# Edits to a minibinder against a Cylicocyclus nassatus DUF3106 protein

The starting design was a 69-residue, three-helix minibinder modelled against a DUF3106 domain-containing protein from Cylicocyclus nassatus.

Target sequence: MLKLLALFAFATGIAARPGEMRDIPGVSAANMERLRQMMNPRPNGREEFKQRMQEWENSLPAAERTAVQNHRRQMFERRHAELLQRGIPGVSDSSMDRLRQMMNPLPEGREAFQQKMDEWINSLPPADKAAAEAHREQMRQRHRGPPPPPPL

Starting design: SDEEFRRMSEFYFFMLLDLMDFYFFPDYDRDDIRDMFIDIVREYLDLSPEQERELDRDFDDFYDDEFNR

This is the structural model for those sequences.
């Protein structure tokens, strides 16, 4: 075990530090270290994580912020096709096929993705649209726990 | 360190949840989310054999803290 780890580190030029997050390609070492510091101690829940991530991303030079967006896109692309094949309960196969075509290639960034999703939803027959919107809300609830009170 | 690993694997857990909220909402369950989390962590973190064996438990801790408090 130790000999293999040392050999891998030597052959790849990477230090043998198991459990360390790999640098995001295109982000400076200084900004990667600052990310690690900003996530220590652990965020208290998902909303605090989002706030720290937004602060860190906003502090980056434009090129490094683009690299972070590319990293997020690459994470999602490998899983996206599988997710789309499952379909959405109550949405027709023809509507799902149109979504799969619209998402190929995958839109760049959150805003472009949301625009494509809104275009697709707004083009759906009423029953399909209701099913897609109900599914989206169900997924928010399953991943968030009880929803926060509405802002008013 | 094990603490740094836990922080950075939780980082990717939260990123996964954010991606799922904004990109697409298929009908998937806790086991689907676990499999995606483990795949992502294996891709983006350098894992020891011990850390790889503990990913399921780490996922359960993260998921329960977020959804079952």
């Amino acid at each position: 075990m130790l000999k293999l780890l040392a050999l891998f580190a030597f052959a790849t030029g990477i230090a043998a530090r198991p459990g360390e997050m790999r640098d995001i390609p295109g982000v400076s070492a200084a900004n990667m270290e600052r990310l690690r510091q900003m996530m220590n101690p652990r965020p208290n829940g998902r909303e605090e994580f989002k706030q720290r991530m937004q602060e860190w991303e906003n502090s980056l030079p434009a090129a490094e912020r683009t690299a972070v967006q590319n990293h997020r896109r690459q994470m999602f692309e490998r899983r996206h096709a599988e997710l789309l094949q499952r379909g959405i309960p109550g949405v027709s196969d023809s509507s799902m096929d149109r979504l799969r075509q619209m998402m190929n290639p995958l839109p760049e960034g959150r805003e472009a993705f949301q625009q494509k999703m809104d275009e697709w939803i707004n083009s759906l027959p009423p029953a399909d649209k209701a099913a897609a919107e109900a599914h989206r809300e169900q997924m928010r609830q399953r991943h968030r726990g009880p929803p926060p009170p509405p802002p008013l | 360190s094990d603490e740094e690993f836990r922080r950075m694997s939780e980082f990717y857990f939260f990123m996964l949840l954010d991606l799922m909220d904004f990109y697409f909402f298929p009908d998937y369950d806790r086991d689907d989310i676990r499999d995606m989390f483990i795949d992502i962590v294996r891709e983006y973190l350098d894992l020891s054999p011990e850390q790889e064996r503990e990913l399921d438990r780490d996922f359960d801790d993260f998921y329960d803290d977020e959804f079952n408090r």

All structures and binding outcomes here were predicted by computer, not measured.

The binder's first helix supplied much of the interface. Its Phe11 sat among the target's Met21, Leu35, Met39, Phe49 and Met53, while its Asp18 and Asp21 paired with basic target residues. The following loop, rich in aromatics, reached the target's Phe76, Leu83, Phe113 and His135. Acidic residues on the second helix met the target's Arg78, Arg79 and Arg86, and the third helix made little contact.

## Phe5→Met/Tyr12→Phe/Phe25→Lys

In the binder's first helix, Phe5 lay against the target's Gly19, and Tyr12 touched the target's Met21 and Met75 and hydrogen-bonded to its His71. Phe25, in the first loop, rested on the target's His135. The variant ranked lower than the starting design and was dropped. It could not be placed reliably on the target, so no single edit could be blamed, although phenylalanine lacks the hydroxyl that presumably reached His71.

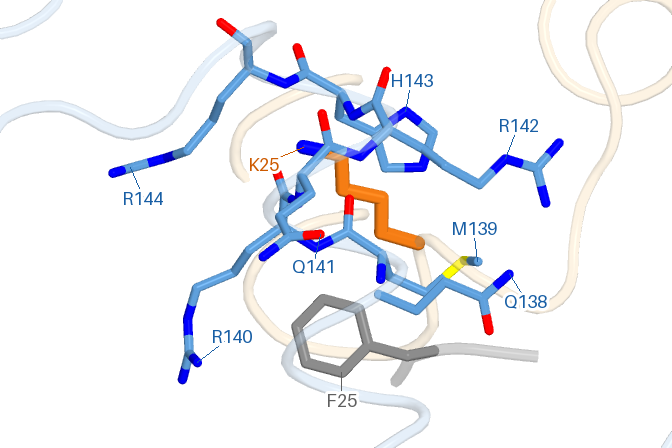
Phe25→Lys near the target's Met139 to His143, with the variant laid onto the earlier design's pose, the old side chain gray, the new one orange and target residues blue. Only one of the repeated predictions is pictured each time, with dashes for its possible hydrogen bonds; the discussion ignores those that don't recur across predictions.

## Tyr12→Met/Phe22→Tyr/Asp46→Glu

Tyr12 was edited again, along with Phe22, which ended the first helix against the target's Arg110, and Asp46 in the second loop. Asp46 had a backbone hydrogen bond with the target's Gly19 and a salt bridge to its Arg22. This combination came out behind in the prediction, with no dependable pose, and was set aside. Both variants lacking Tyr12 had fared worse, which hinted that its hydrogen bond mattered, but neither isolated it.

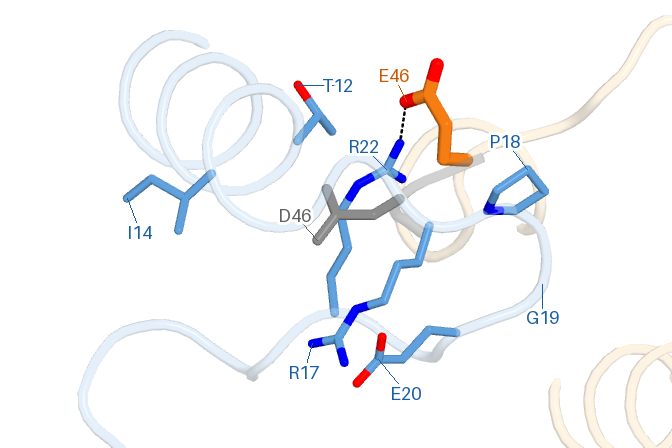
Asp46→Glu beside the target's Arg17, Gly19, Glu20 and Arg22.

## Glu10→Asp/Tyr23→Phe/Phe25→Lys

Glu10 in the first helix formed a salt bridge with the target's Arg42. In the first loop, Tyr23 lay against the target's Phe76 and Phe113, and Phe25 against its His135. Together the edits were predicted to be deleterious, and the starting design stayed. The placement was uncertain, so the shorter acid, the missing hydroxyl and the charge replacing an aromatic ring all remained possible causes.

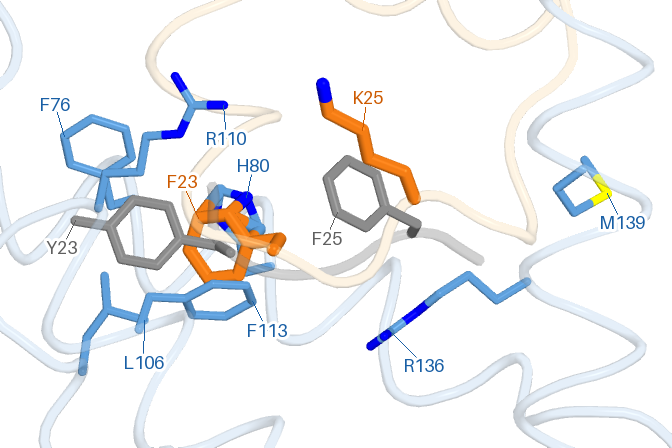
Phe25→Lys and Tyr23→Phe with the target's Phe76, Leu106, Phe113, Arg136 and Met139.

## Arg7→Gln

Arg7, early in the first helix, hydrogen-bonded to the target's Asn40 and lay against both that residue and its Arg42. The glutamine variant ranked lower and was not kept. No trustworthy structure emerged to show why. Glutamine can still form hydrogen bonds, so arginine's reach or charge may have been what counted.

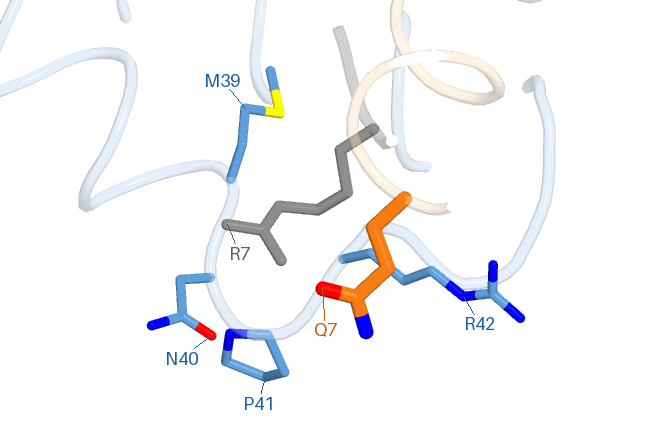
Arg7→Gln next to the target's Met39, Asn40, Pro41 and Arg42.

## Met20→Lys

Met20, late in the first helix, had no consistent contact with the target. Lysine came out ahead, and the variant became the best design so far. The new side chain lay against the target's His143. Elsewhere, the binder's Pro26 gained contact with the target's Leu84, and the binder's Tyr28 and Met36 with the target's Phe76. The lysine made no salt bridge, so the benefit may have come from this wider settling of the interface.

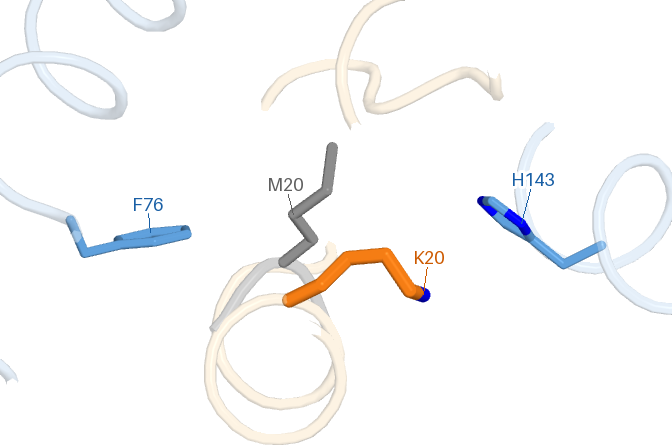
Met20→Lys with the target's Phe76 and His143.

## Met8→Asn

Met8 in the first helix rested on the target's Met21. Asparagine was predicted to be beneficial and was carried forward with Lys20. It kept the Met21 contact and added a hydrogen bond to the backbone of the target's Gly19, while the binder's Glu4 gained a salt bridge to the target's Arg17. Some contacts from the first loop lapsed. A short amide probably suited this site because the target loop offered backbone groups that methionine could not readily bond with.

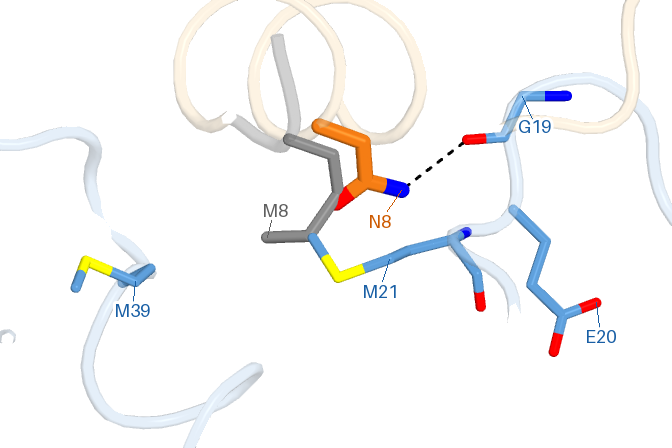
Met8→Asn with the target's Gly19, Glu20, Met21 and Met39.

## Phe22→Ile/Phe25→Pro

In the best design so far, Phe22 touched the target's Phe113, and Phe25 made a backbone hydrogen bond to the target's His135. The variant ranked higher, and both edits were adopted. Ile22 sat against the target's Gly109 and Arg110, whereas Pro25 only grazed its Phe113, Met117 and Arg136. New hydrogen bonds joined the binder's Asp21 and Tyr23 to the target's Arg110 and Pro107, respectively, and the binder's Leu16 reached the target's Phe76. A closer fit to the target loop around Gly109 was a plausible reason, though the two edits were not separated.

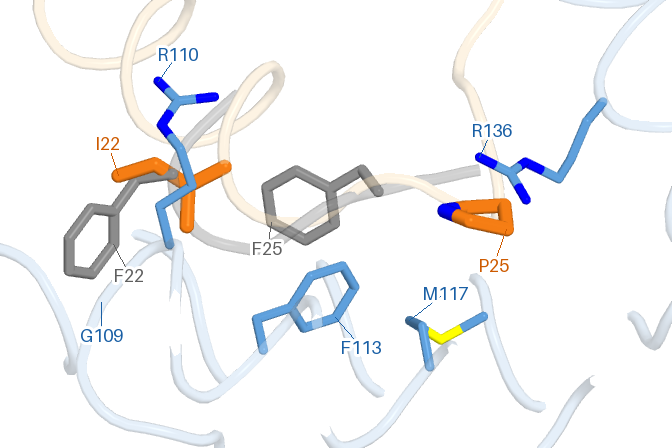
Phe25→Pro and Phe22→Ile near the target's Gly109, Arg110, Phe113, Met117 and Arg136, with the old binder laid onto the new pose.

## Glu10→Thr

Glu10 still formed its salt bridge with the target's Arg42. With threonine there, the design fell behind in the prediction, so glutamate was retained. Thr10 touched Arg42 but could not pair with its charge. The binder's Asp21 and Asp39 also lost their links to the target's Arg110 and Arg78. The missing salt bridge was the likeliest cause, and a preference for a long acid would also fit the earlier variant containing Asp10.

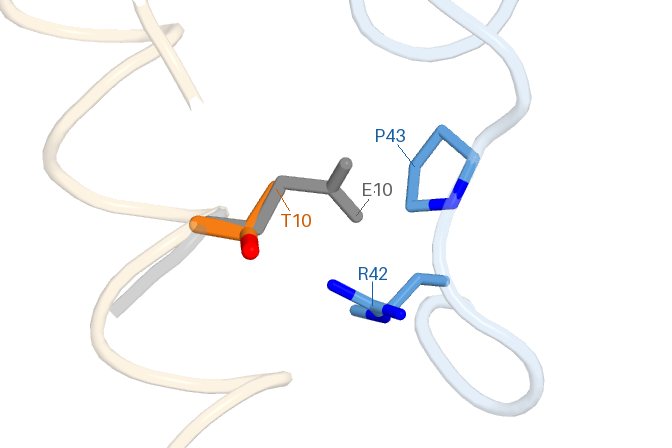
Glu10→Thr beside the target's Arg42 and Pro43.

## Arg7→Glu/Asn8→Phe/Asp46→Asn

Arg7 lay along the target's Met39, Asn40 and Arg42, and Asn8 bonded to the target's Gly19. Asp46 paired its backbone with the target's Gly19 and Glu20 and its charge with the target's Arg22. The variant ranked far lower and was discarded. It had no reliable pose. Reversing one charge, removing another and swapping a small amide for a bulky ring probably disturbed several polar anchors at once.

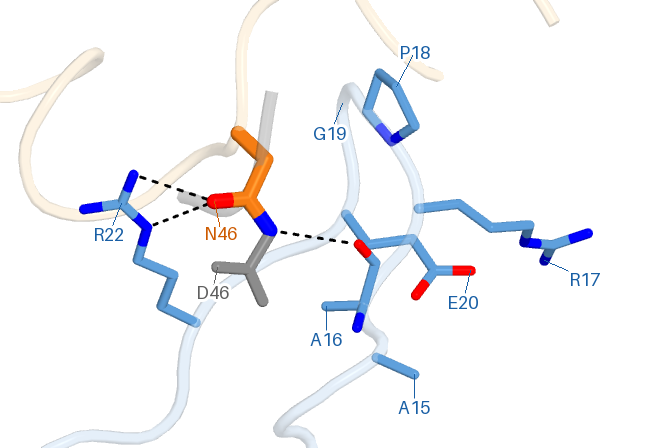
Asp46→Asn alongside the target's Ala15 to Glu20 and Arg22.

## Lys20→Met/Pro25→Phe/Ile33→Leu

Two of these edits restored starting residues. Lys20 now only brushed the target's Phe76, Pro25 was in similarly light contact, and Ile33 in the second helix rested on the target's His143. The variant came out ahead and became the best design so far.

Phe25 was enclosed by the target's Ile88, Leu99, Phe113, Met117, Trp120, His135 and Arg136, and regained its backbone hydrogen bond to His135. Met20 lay against the target's Phe76 and Leu83, while Leu33 scarcely reached its Pro147. The binder's Tyr23 and Asp27 gained polar links to the target's Gly109 and Arg142. Filling a largely hydrophobic pocket with an aromatic ring was an attractive explanation, but no edit was isolated. Met20 and Phe25 had touched far less in the starting design, so their value seemed to depend on the surrounding sequence, which could explain why variants replacing them had ranked higher earlier.

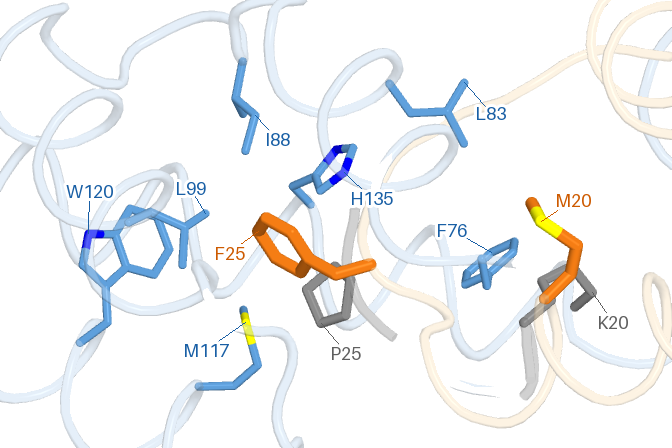
Pro25→Phe and Lys20→Met with the target's Phe76, Leu83, Ile88, Leu99, Met117, Trp120 and His135.

## Phe14→Tyr/Leu19→Val/Phe24→Trp

In the first helix, Phe14 touched the target's Gly45, Arg46 and Phe49, and Leu19 its Arg72, Met75 and Phe76. Phe24 in the first loop lay against the target's Met139 and Arg140. The set was predicted to be roughly neutral and was not adopted. Tyr14 and Val19 kept the same partners, while Trp24 moved to the target's Phe113, Met117 and Arg136. The binder's Met15 gained contacts, but its Asp18 lost a salt bridge to the target's Lys50. These conservative changes may simply have balanced out.

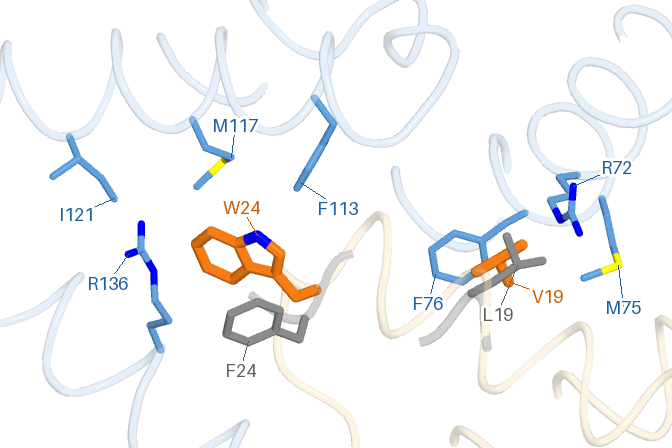
Phe24→Trp and Leu19→Val with the target's Arg72, Met75, Phe76, Phe113, Met117 and Arg136.

## Phe11→Gln/Tyr44→Met

Phe11 occupied the hydrophobic cluster around the target's Met39 and Phe49. Tyr44, ending the second helix, touched the target's His71 and Met75 and shared a backbone hydrogen bond with its Arg22. The pair was predicted to be strongly deleterious and was rejected. The model found no convincing placement. A polar amide would be a poor substitute for a ring among nonpolar side chains, though losing Tyr44 may also have contributed.

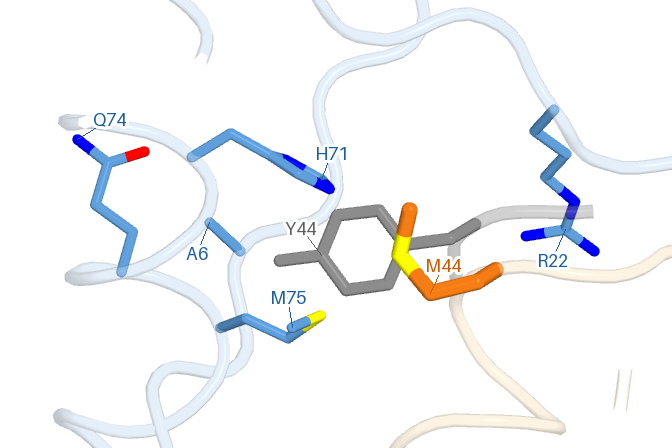
Tyr44→Met near the target's Arg22, His71, Gln74 and Met75.

## Arg30→Phe/Leu45→Trp

Arg30 began the second helix and made a backbone hydrogen bond with the target's Pro148. Leu45, in the second loop, sat against the target's Gly19 and Met21. This variant came out far behind and was not kept. Its pose was too uncertain to interpret. Tryptophan may have crowded the target loop, but an effect of Phe30 could not be excluded.

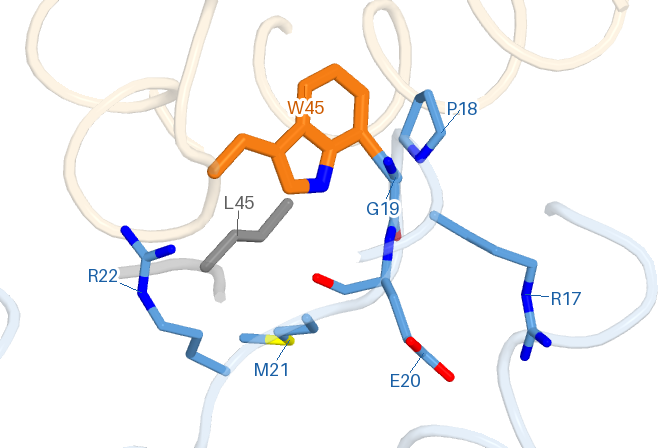
Leu45→Trp beside the target's Arg17 to Arg22.

## Asp27→Met

Asp27 in the first loop touched the target's His135 and Met139 and formed a salt bridge with its Arg142. Methionine ranked far lower, so aspartate stayed. The binder shifted, and Met27 lay among the target's Leu84, Gly87, Ile88, Met96 and His135. At the start of the first helix, the binder's Glu4 and Phe5 lost hold of the target's Arg17 and Gly19. Trading a charge pair for a hydrophobic side chain probably drew the loop toward a different patch at the expense of the overall fit.

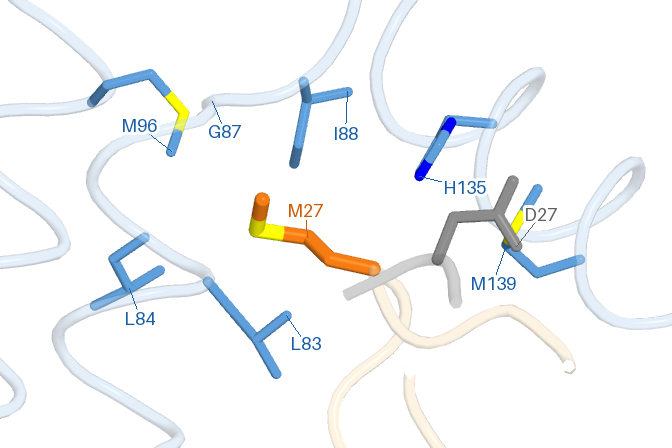
Asp27→Met with the target's Leu84, Gly87, Ile88, Met96, His135 and Met139.

## Leu45→Arg

Leu45, which touched the target's Gly19 and Met21, was here edited alone. The prediction put the variant far behind, and it was dropped. Arg45 made a backbone hydrogen bond to the target's Arg22 but gave up leucine's packing. The pose moved, again separating the binder's Glu4 and Phe5 from the target. Together with the tryptophan variant, this suggested that the site favored a nonpolar side chain of moderate size.

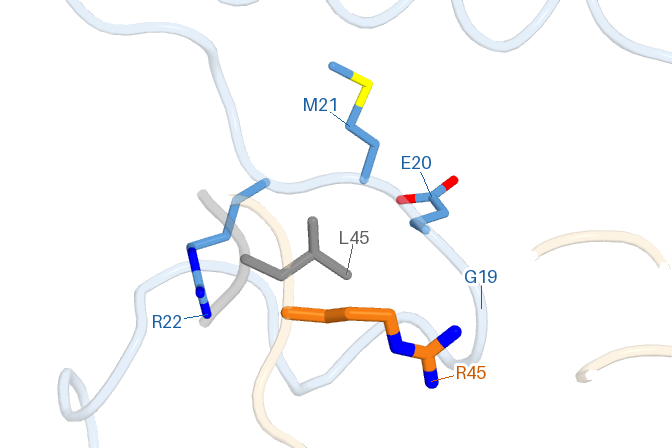
Leu45→Arg with the target's Gly19, Glu20, Met21 and Arg22.

## Asp21→Glu

Asp21, near the end of the first helix, made a backbone hydrogen bond to the target's Arg110. The glutamate variant ranked about level with the best design so far and did not replace it. Glu21 formed salt bridges with the target's Arg46, Lys50 and Arg110. However, the binder's Asp18 lost its own bridge to Lys50, and its Asp46 lost a backbone bond to the target's Glu20. The longer acid may have largely redistributed the charge pairing.

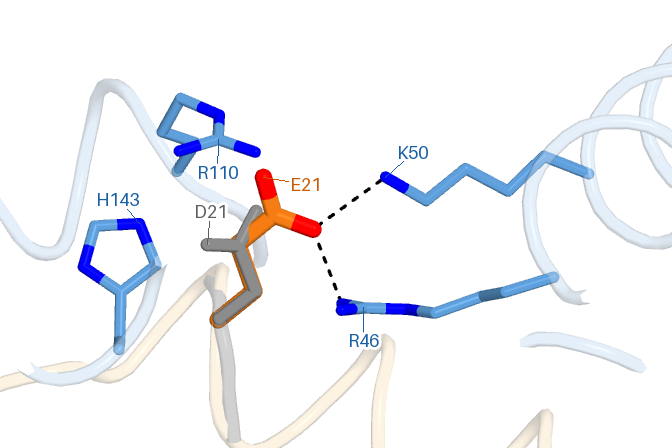
Asp21→Glu among the target's Arg46, Lys50, Arg110 and His143.

## The final design: Met8→Asn/Phe22→Ile/Ile33→Leu

The overall best was the design produced by Lys20→Met/Pro25→Phe/Ile33→Leu. Because positions 20 and 25 had reverted, it differed from the start only at Asn8, Ile22 and Leu33. It nevertheless ranked far higher than the starting design, and its interface was predicted with confidence.

Final design: SDEEFRRNSEFYFFMLLDLMDIYFFPDYDRDDLRDMFIDIVREYLDLSPEQERELDRDFDDFYDDEFNR

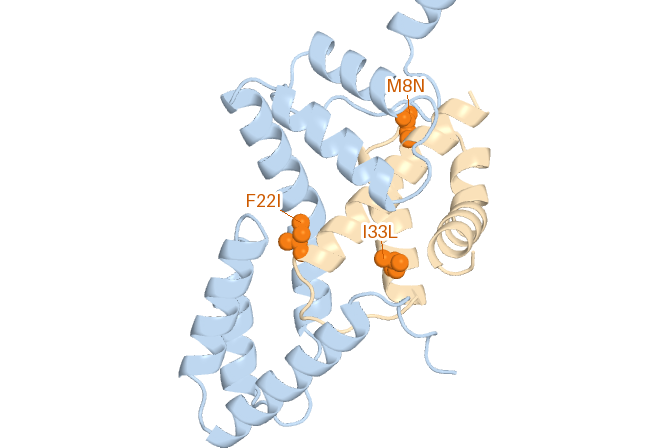
The whole final complex, with the target pale blue, the binder pale orange and the side chains that differ from the start as orange spheres.

## What the predictions favored

The predictions favored aromatic binder residues at two hydrophobic sites: Phe11 among the target's Met21, Leu35, Met39, Phe49 and Met53, and Phe25 in the pocket lined by the target's Ile88, Leu99, Phe113, Met117 and Trp120. The binder's Tyr12 and Tyr44 covered the target's His71 and Met75, and its Ile22 and Tyr23 fitted the target loop around Gly109. These assignments rested on contacts and combined edits, and the preferences at binder positions 20 and 25 appeared to depend on context.

Single edits gave firmer guidance. They favored Arg7 beside the target's Asn40, the small amide of Asn8 at its Gly19 backbone, the acids Glu10 and Asp27 opposite its Arg42 and Arg142, and the aliphatic Leu45 against its Met21. More broadly, the binder met this arginine-rich surface with acidic side chains.

Conservative changes at binder positions 14, 19, 21 and 24 were tolerated without predicted gain. The predictions argued against removing the charges at positions 7, 10 and 27 or placing arginine at 45, and, less certainly, against a polar residue at 11 or a bulky ring at 8 or 45.